# Reading an antibody interface with a DUF3052 protein

How can an antibody fit a surface where acidic and basic side chains lie close together, beside hydrophobic patches and exposed backbone? This site on a DUF3052 domain-containing protein poses that problem. All structures and binding changes described here are computed, not measured.

Target: MKTPVARKLGMNPGMRALIIAPPPGYLKLLAPMPDGLTVSSRADGTYPFVQIFATRLGEISTFAKKLPKHAAPNALVWISYPKKTSKVEGELSRDVIREAMKGTGWRAVSIVAIDEVWSALRFRPTAPVGSRLRRSPR

Starting antibody Fv: VH: QVQLVQSGAEVKKPGASVKVSCKAFGYTFTSPYIHWVRQAPGQGLEWVGWISIYLDDTNYAQKFQGRVTMTRDTSISTAYMELSRLRSDDTAVYYCAREDGLSRSSDIWGQGTMVTVSS VL: DIQMTQSPSSVSASVGDRVTIACRASESVGKYLNWYQQRPGKAPQLLIYAASSLQSGVPSRFSGSGSGTDFTLTINSLQPEDFATYYCQQSKSDPVTFGGGTKLEIK

The predicted pose of the binder on its target:
Amino acid sequence: MKTPVARKLGMNPGMRALIIAPPPGYLKLLAPMPDGLTVSSRADGTYPFVQIFATRLGEISTFAKKLPKHAAPNALVWISYPKKTSKVEGELSRDVIREAMKGTGWRAVSIVAIDEVWSALRFRPTAPVGSRLRRSPR
Amino acid sequence: QVQLVQSGAEVKKPGASVKVSCKAFGYTFTSPYIHWVRQAPGQGLEWVGWISIYLDDTNYAQKFQGRVTMTRDTSISTAYMELSRLRSDDTAVYYCAREDGLSRSSDIWGQGTMVTVSS
Amino acid sequence: DIQMTQSPSSVSASVGDRVTIACRASESVGKYLNWYQQRPGKAPQLLIYAASSLQSGVPSRFSGSGSGTDFTLTINSLQPEDFATYYCQQSKSDPVTFGGGTKLEIK
């Protein structure tokens, strides 16, 4: 049995998830969701799980600026983008998104496939200068 | 079924403002953008701008900068376009249209709102 | 700004004919090229997205081709309901721009 997408993304029971601009059918793709997990498409507080579906470079910049207001401490943060193999070869890729996020206070740490169209890149806060620890692999 | 329904026709004098509404029905998480496009009588299509529903960003064609404001109220699934300091060459049908971000195509259009600017 | 040049500006054709409409961009738009049909008094309707992908519900007699700067909309076996104006649109870069339109008259 393949690992459920919700598990790949680190969704846990009881989480409040902020999911920005999900494609049609995404919430159905996540089913069955962890017990008690709720989804908001509008940012009205802080969230332990934050995900955006982006197709344009400017969306990455805007999202990064908003993250401090909406990402709880140790939040799971995902930027989802179209795979290279989609019908429309878009302007986003893992490397483009990583470059756009440089200097914003967030660094890429892992990648997963959501489906045949979308990949998701996970971000964590950049460690302070002089930190001895890099984040452990999962 | 997803639809965009726009407010009714407006007749305005030069110098006035107009605010056109665009209400989504069946609207869920399927589109991040609403575009506004206008068409003067007998003319082609002209892009006015877009609003990002989720990010609350806007981008306007340069000729409308300073005269147009696009907003949205997500609690009633409605987008708005306000155009100020109207002049006779603003007479047009104004359309709202939903965008599919992958293809950047407008797959659902409102029925259009005729705005007539005359003295 | 990316300028879109559409030709011809009008065409008369008979039911059953094959019609082609050309669209040229002033710089590459990749596959961010869409085609719309506008019947008199109606809102535009999406026909083709991503240069060549047929929108759901659009008859298979419509097809799109091209990439980069040169694009074509083809209507095979023209039907009476195809009387309309057709617009290409690039959506790669803001400002979004449309071709000048092609009015198709059925004769």

Numbering is sequential along each chain. Each variant is compared with the parent, the best design so far, and its swaps carry forward only if it becomes the new parent.

## Heavy CDR-H1 and CDR-H2

Would the heavy Y33E variant be a stronger or a weaker candidate for binding?

Prediction: Far weaker, it seems. Heavy Tyr33 rests against target Glu59 and hydrogen-bonds to it. Glutamate would remove the ring and bring like charges together, though the variant cannot be placed reliably enough to confirm this explanation.

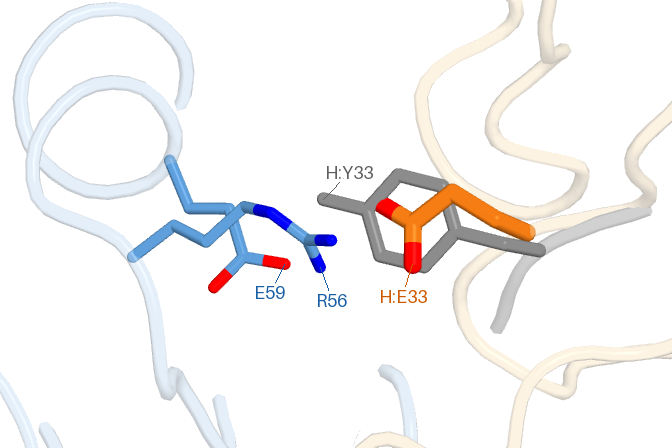
Heavy Y33E is overlaid on the parent's pose near target Arg56 and Glu59, with the old side chain gray, the new one orange and target residues blue. Throughout, dashed lines are the polar contacts of just the one model drawn; the text counts only contacts that most of the models share.

Should you expect heavy Y54F to boost binding?

Prediction: No, expect little change. Heavy Tyr54 lies against target Ile20, Ala21 and Ser41, and phenylalanine trades Ala21 for Ala43. Elsewhere, hydrogen bonds to target Thr62 and Arg42 disappear while heavy Leu55 reaches target Lys66. The hydroxyl appears dispensable.

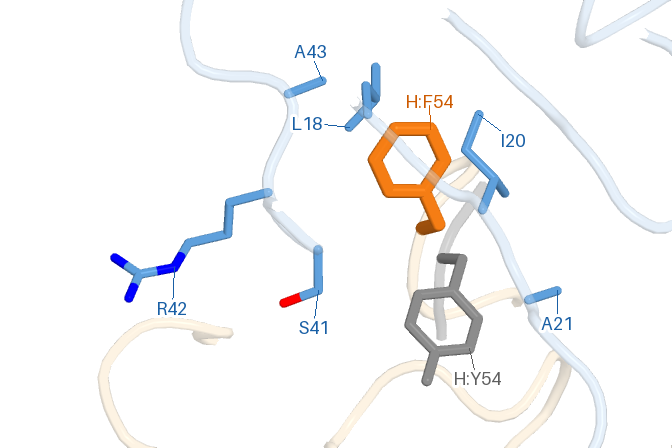
Heavy Y54F is shown with target Ile20, Ala21, Ser41 and Ala43.

## Heavy CDR-H3 and the light framework

Does the heavy R104K variant lose affinity?

Prediction: No, modelled affinity is preserved. Like arginine, lysine forms a salt bridge with target Glu91 and lies against target Arg56 despite their shared charge. A hydrogen bond to the backbone of target Thr55 goes at no evident cost.

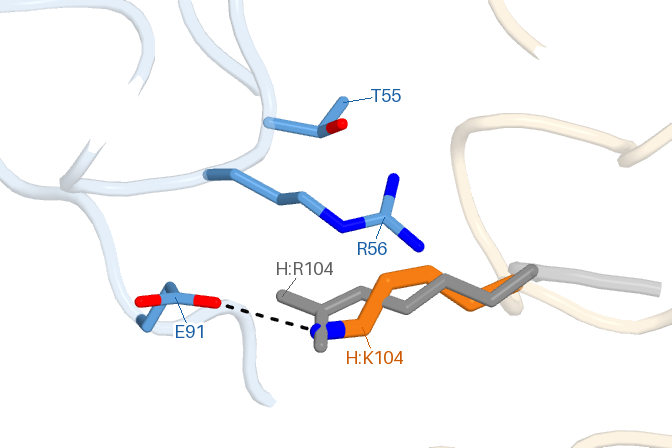
Heavy R104K is shown with target Thr55, Arg56 and Glu91.

Could heavy R104Y give the antibody a tighter hold?

Prediction: No, a much looser hold is expected. The variant's pose is uncertain, but neutral tyrosine cannot replace the salt bridge to target Glu91. Since lysine is tolerated, positive charge probably matters here.

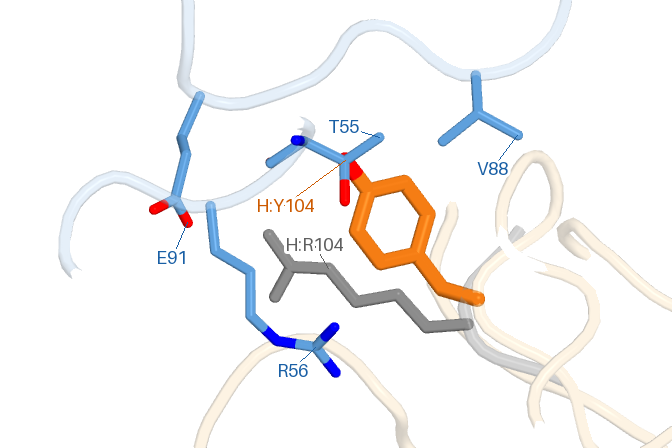
Heavy R104Y is overlaid on the parent's pose near target Arg56, Val88 and Glu91.

How would light Y49F change the interaction?

Prediction: It likely wouldn't change it. This framework tyrosine only grazes target Lys87, and phenylalanine makes no lasting contact, so little seems at stake in this parent.

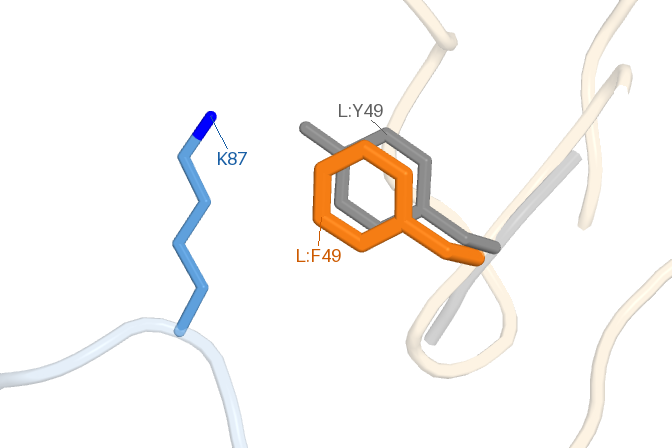
Light Y49F is shown with target Lys87.

Would the heavy G101R variant be a stronger or a weaker candidate?

Prediction: Stronger, it seems. Heavy Gly101 offers only a backbone hydrogen bond to target Thr55. Arginine bonds to the backbone of target Ala21 and Phe53 and nestles against Phe53, Thr55 and Trp118. Its reach and multiple hydrogen-bond donors probably suit this exposed backbone. Meanwhile, the heavy Leu55 backbone gains a bond to target Lys66, and heavy Arg104 loses its bond to target Thr55. This variant becomes the parent.

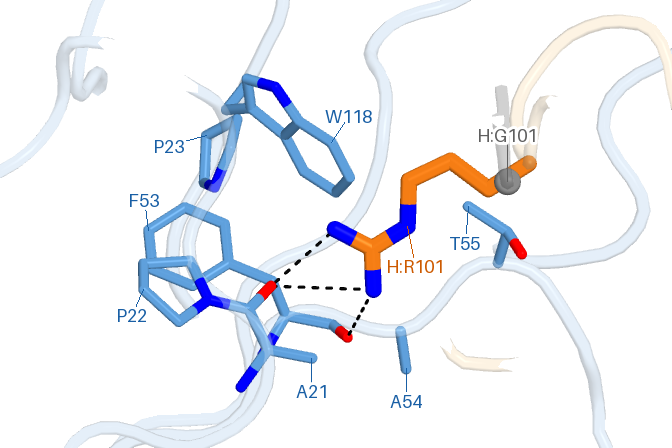
Heavy G101R is shown with target Ala21, Phe53, Thr55 and Trp118.

## Around target Arg56

Should you expect heavy Y33K to boost binding?

Prediction: No, expect a decline. Heavy Tyr33 now lies against target Arg56 as well as Glu59. Lysine gives up that packing and the hydrogen bond, and puts positive charge near Arg56. With both charges disfavored, a neutral polar ring seems better suited to these oppositely charged neighbors.

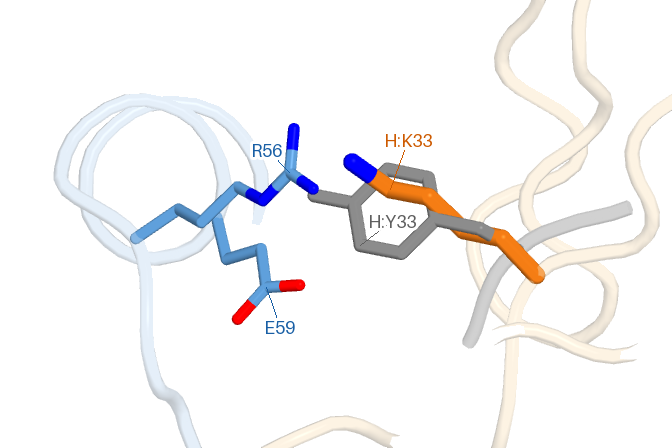
Heavy Y33K is shown with target Arg56 and Glu59.

Does the heavy E99W variant lose affinity?

Prediction: Yes, computed affinity falls. Heavy Glu99, in CDR-H3, forms a salt bridge with target Arg56, whereas tryptophan finds no stable partner. Heavy Trp50 replaces heavy Arg104 against that arginine, apparently without making up for the lost charge pair.

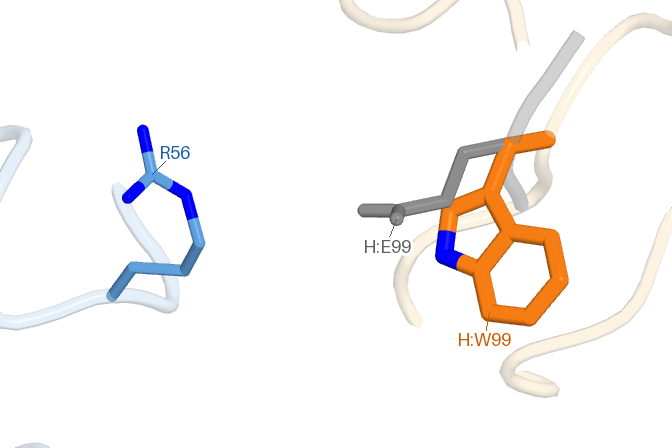
Heavy E99W is shown with target Arg56.

## Heavy CDR-H2 and neighboring CDR-H1

Could heavy Y54F with heavy D57Q give a tighter hold?

Prediction: Yes, a tighter hold is expected. Heavy Phe54 keeps target Ile20 and Ala21 and exchanges Ser41 for Glu59. Heavy Gln57 retains aspartate's hydrogen bond to target Thr62 and adds packing there. Heavy Arg101 gains a salt bridge to target Glu59 but stops packing against Phe53 and Trp118.

Removing a negative charge near an acidic helix may help. However, Y54F was neutral only in an earlier parent, so neither swap can take sole credit. Both pass into the new parent.

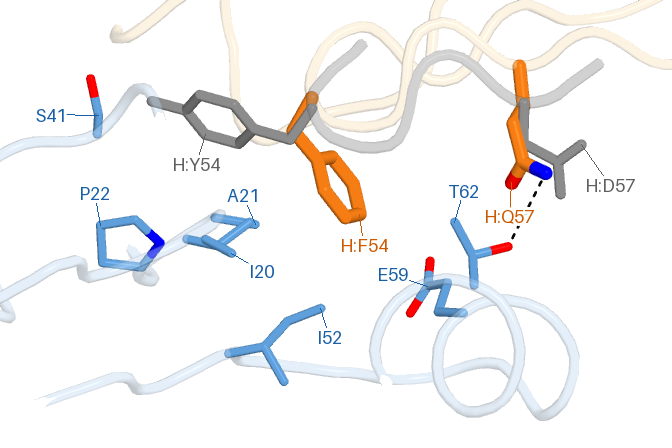
Heavy Y54F and D57Q are shown with target Ile20, Ala21, Glu59 and Thr62.

How would heavy S31M with heavy F54M change the interaction?

Prediction: The pair would likely weaken it. Heavy Ser31 touches target Ala21 and hydrogen-bonds to the backbone of target Pro22; methionine does neither. Heavy Met54 keeps target Ile20 and Ala21 but trades Glu59 for Ser41, and heavy Arg101 loses its salt bridge. Either swap could be responsible.

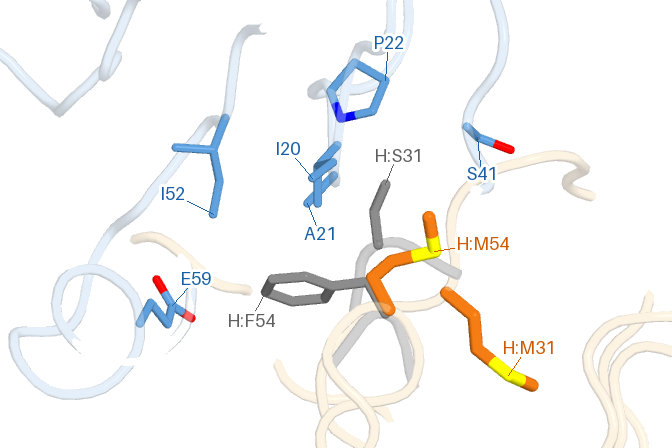
Heavy S31M and F54M are shown with target Ile20, Ala21, Pro22 and Glu59.

Would the heavy P32Y variant be a stronger or a weaker candidate?

Prediction: Stronger, it seems. Heavy Pro32 has no lasting target contact, and tyrosine merely brushes target Pro24. Elsewhere, light Lys31 gains a hydrogen bond to the backbone of target Ser86. These small changes do not clearly explain the gain. This variant becomes the parent.

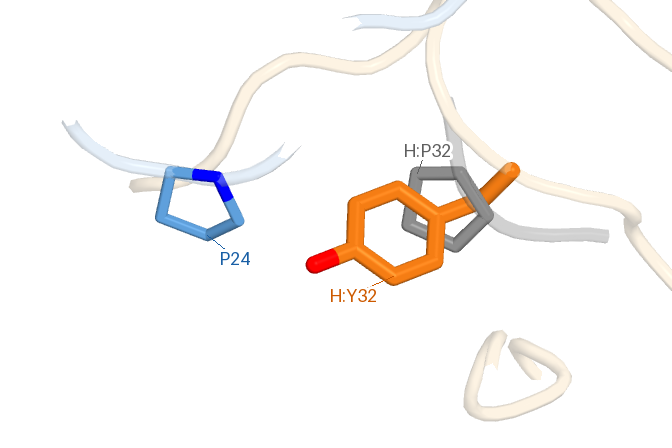
Heavy P32Y is shown with target Pro24.

Should you expect heavy F54L to boost binding?

Prediction: No, expect a steep decline. Heavy Phe54 spans target Ile20, Ala21 and Glu59, while leucine reaches only Ile20. Light Lys31 also loses its hydrogen bond. Hydrophobicity alone seems insufficient, and the broad ring shared by phenylalanine and tyrosine probably covers this patch better.

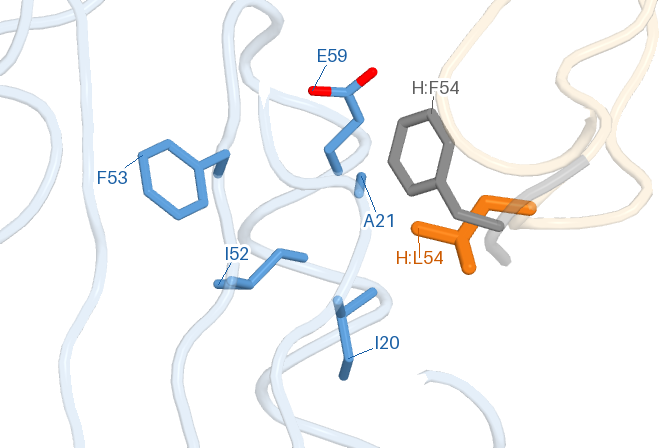
Heavy F54L is shown with target Ile20, Ala21 and Glu59.

## Heavy and light loops around the site

Does the variant combining heavy L55Y and light K31W lose affinity?

Prediction: Yes, modelled affinity drops sharply. Heavy Leu55 sits against target Glu59 and Thr62, whereas tyrosine meets Thr62, Phe63 and Lys66 farther along the helix. Light Trp31, in CDR-L1, loses lysine's bond to target Ser86 and only skims Glu89. Heavy Ser31 and Phe54 lose contacts too. Added bulk may disturb the fit, but the two swaps' effects cannot be separated.

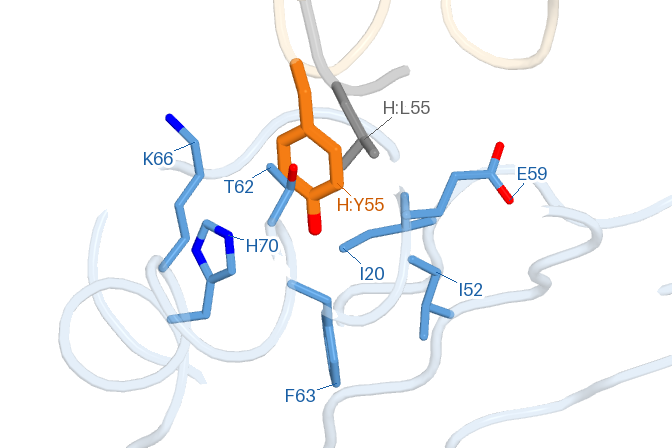
Heavy L55Y is shown with target Glu59, Thr62, Phe63 and Lys66.

Could heavy S31N give a tighter hold?

Prediction: No, the expected hold stays similar. Asparagine, also small and polar, preserves serine's contacts with target Ala21 and the Pro22 backbone. Heavy Arg101 leaves target Thr55 and light Lys31 leaves target Ser86, without evident penalty.

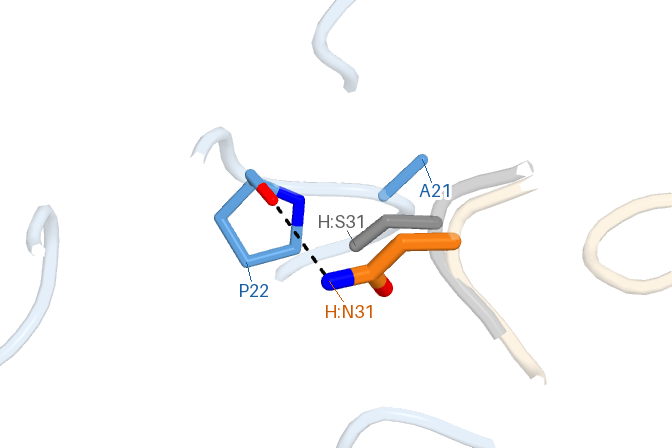
Heavy S31N is shown with target Ala21 and Pro22.

How would heavy S31N with light S53N change the interaction?

Prediction: They likely wouldn't change it. Heavy Asn31 again matches serine's contacts. At light position 53, in CDR-L2, both serine and asparagine only graze target Lys87.

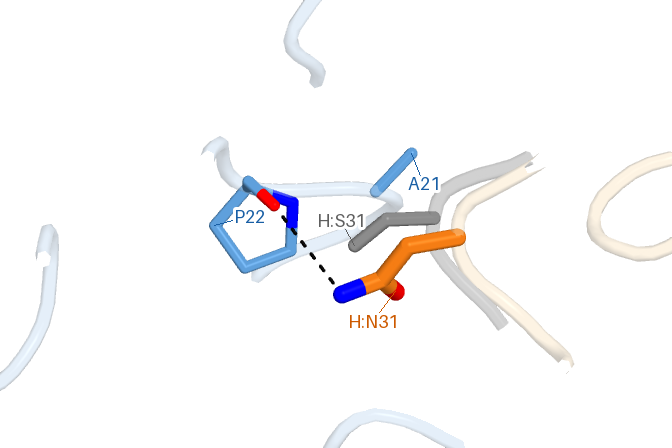
The heavy S31N swap of this pair is shown with target Ala21 and Pro22.

## The whole interface

The best design carries heavy P32Y, Y54F, D57Q and G101R. It is predicted to bind far better than the start, with a confidently modelled interface.

Final design: VH: QVQLVQSGAEVKKPGASVKVSCKAFGYTFTSYYIHWVRQAPGQGLEWVGWISIFLDQTNYAQKFQGRVTMTRDTSISTAYMELSRLRSDDTAVYYCAREDRLSRSSDIWGQGTMVTVSS VL: DIQMTQSPSSVSASVGDRVTIACRASESVGKYLNWYQQRPGKAPQLLIYAASSLQSGVPSRFSGSGSGTDFTLTINSLQPEDFATYYCQQSKSDPVTFGGGTKLEIK

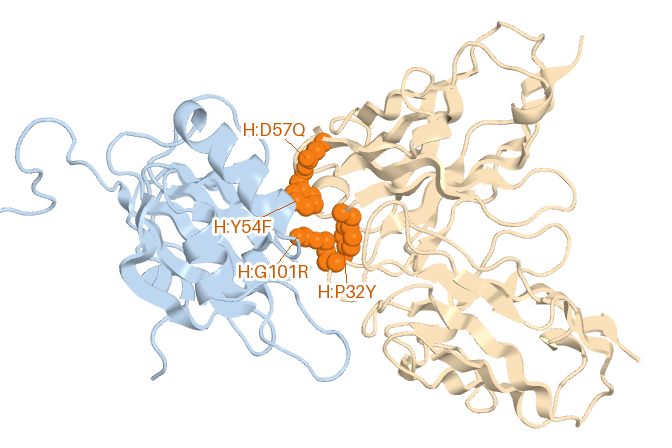
The final complex shows the target in pale blue, the antibody in pale orange and side chains differing from the start as orange spheres.

The predictions favor a CDR-H3 with complementary charges: heavy Glu99 for target Arg56, arginine or lysine at heavy 104 for target Glu91, and heavy Arg101 for target Glu59 and exposed backbone. Heavy Leu102, never varied, covers target Pro82, Val117 and Trp118.

They also favor tyrosines at heavy 32 and 33, an aromatic ring at heavy 54, glutamine at heavy 57 alongside Phe54, and a small polar residue at heavy 31. They disfavor either charge at heavy 33, neutral aromatics at heavy 99 or 104, leucine at heavy 54, paired methionines at heavy 31 and 54, and bulky rings introduced together at heavy 55 and light 31.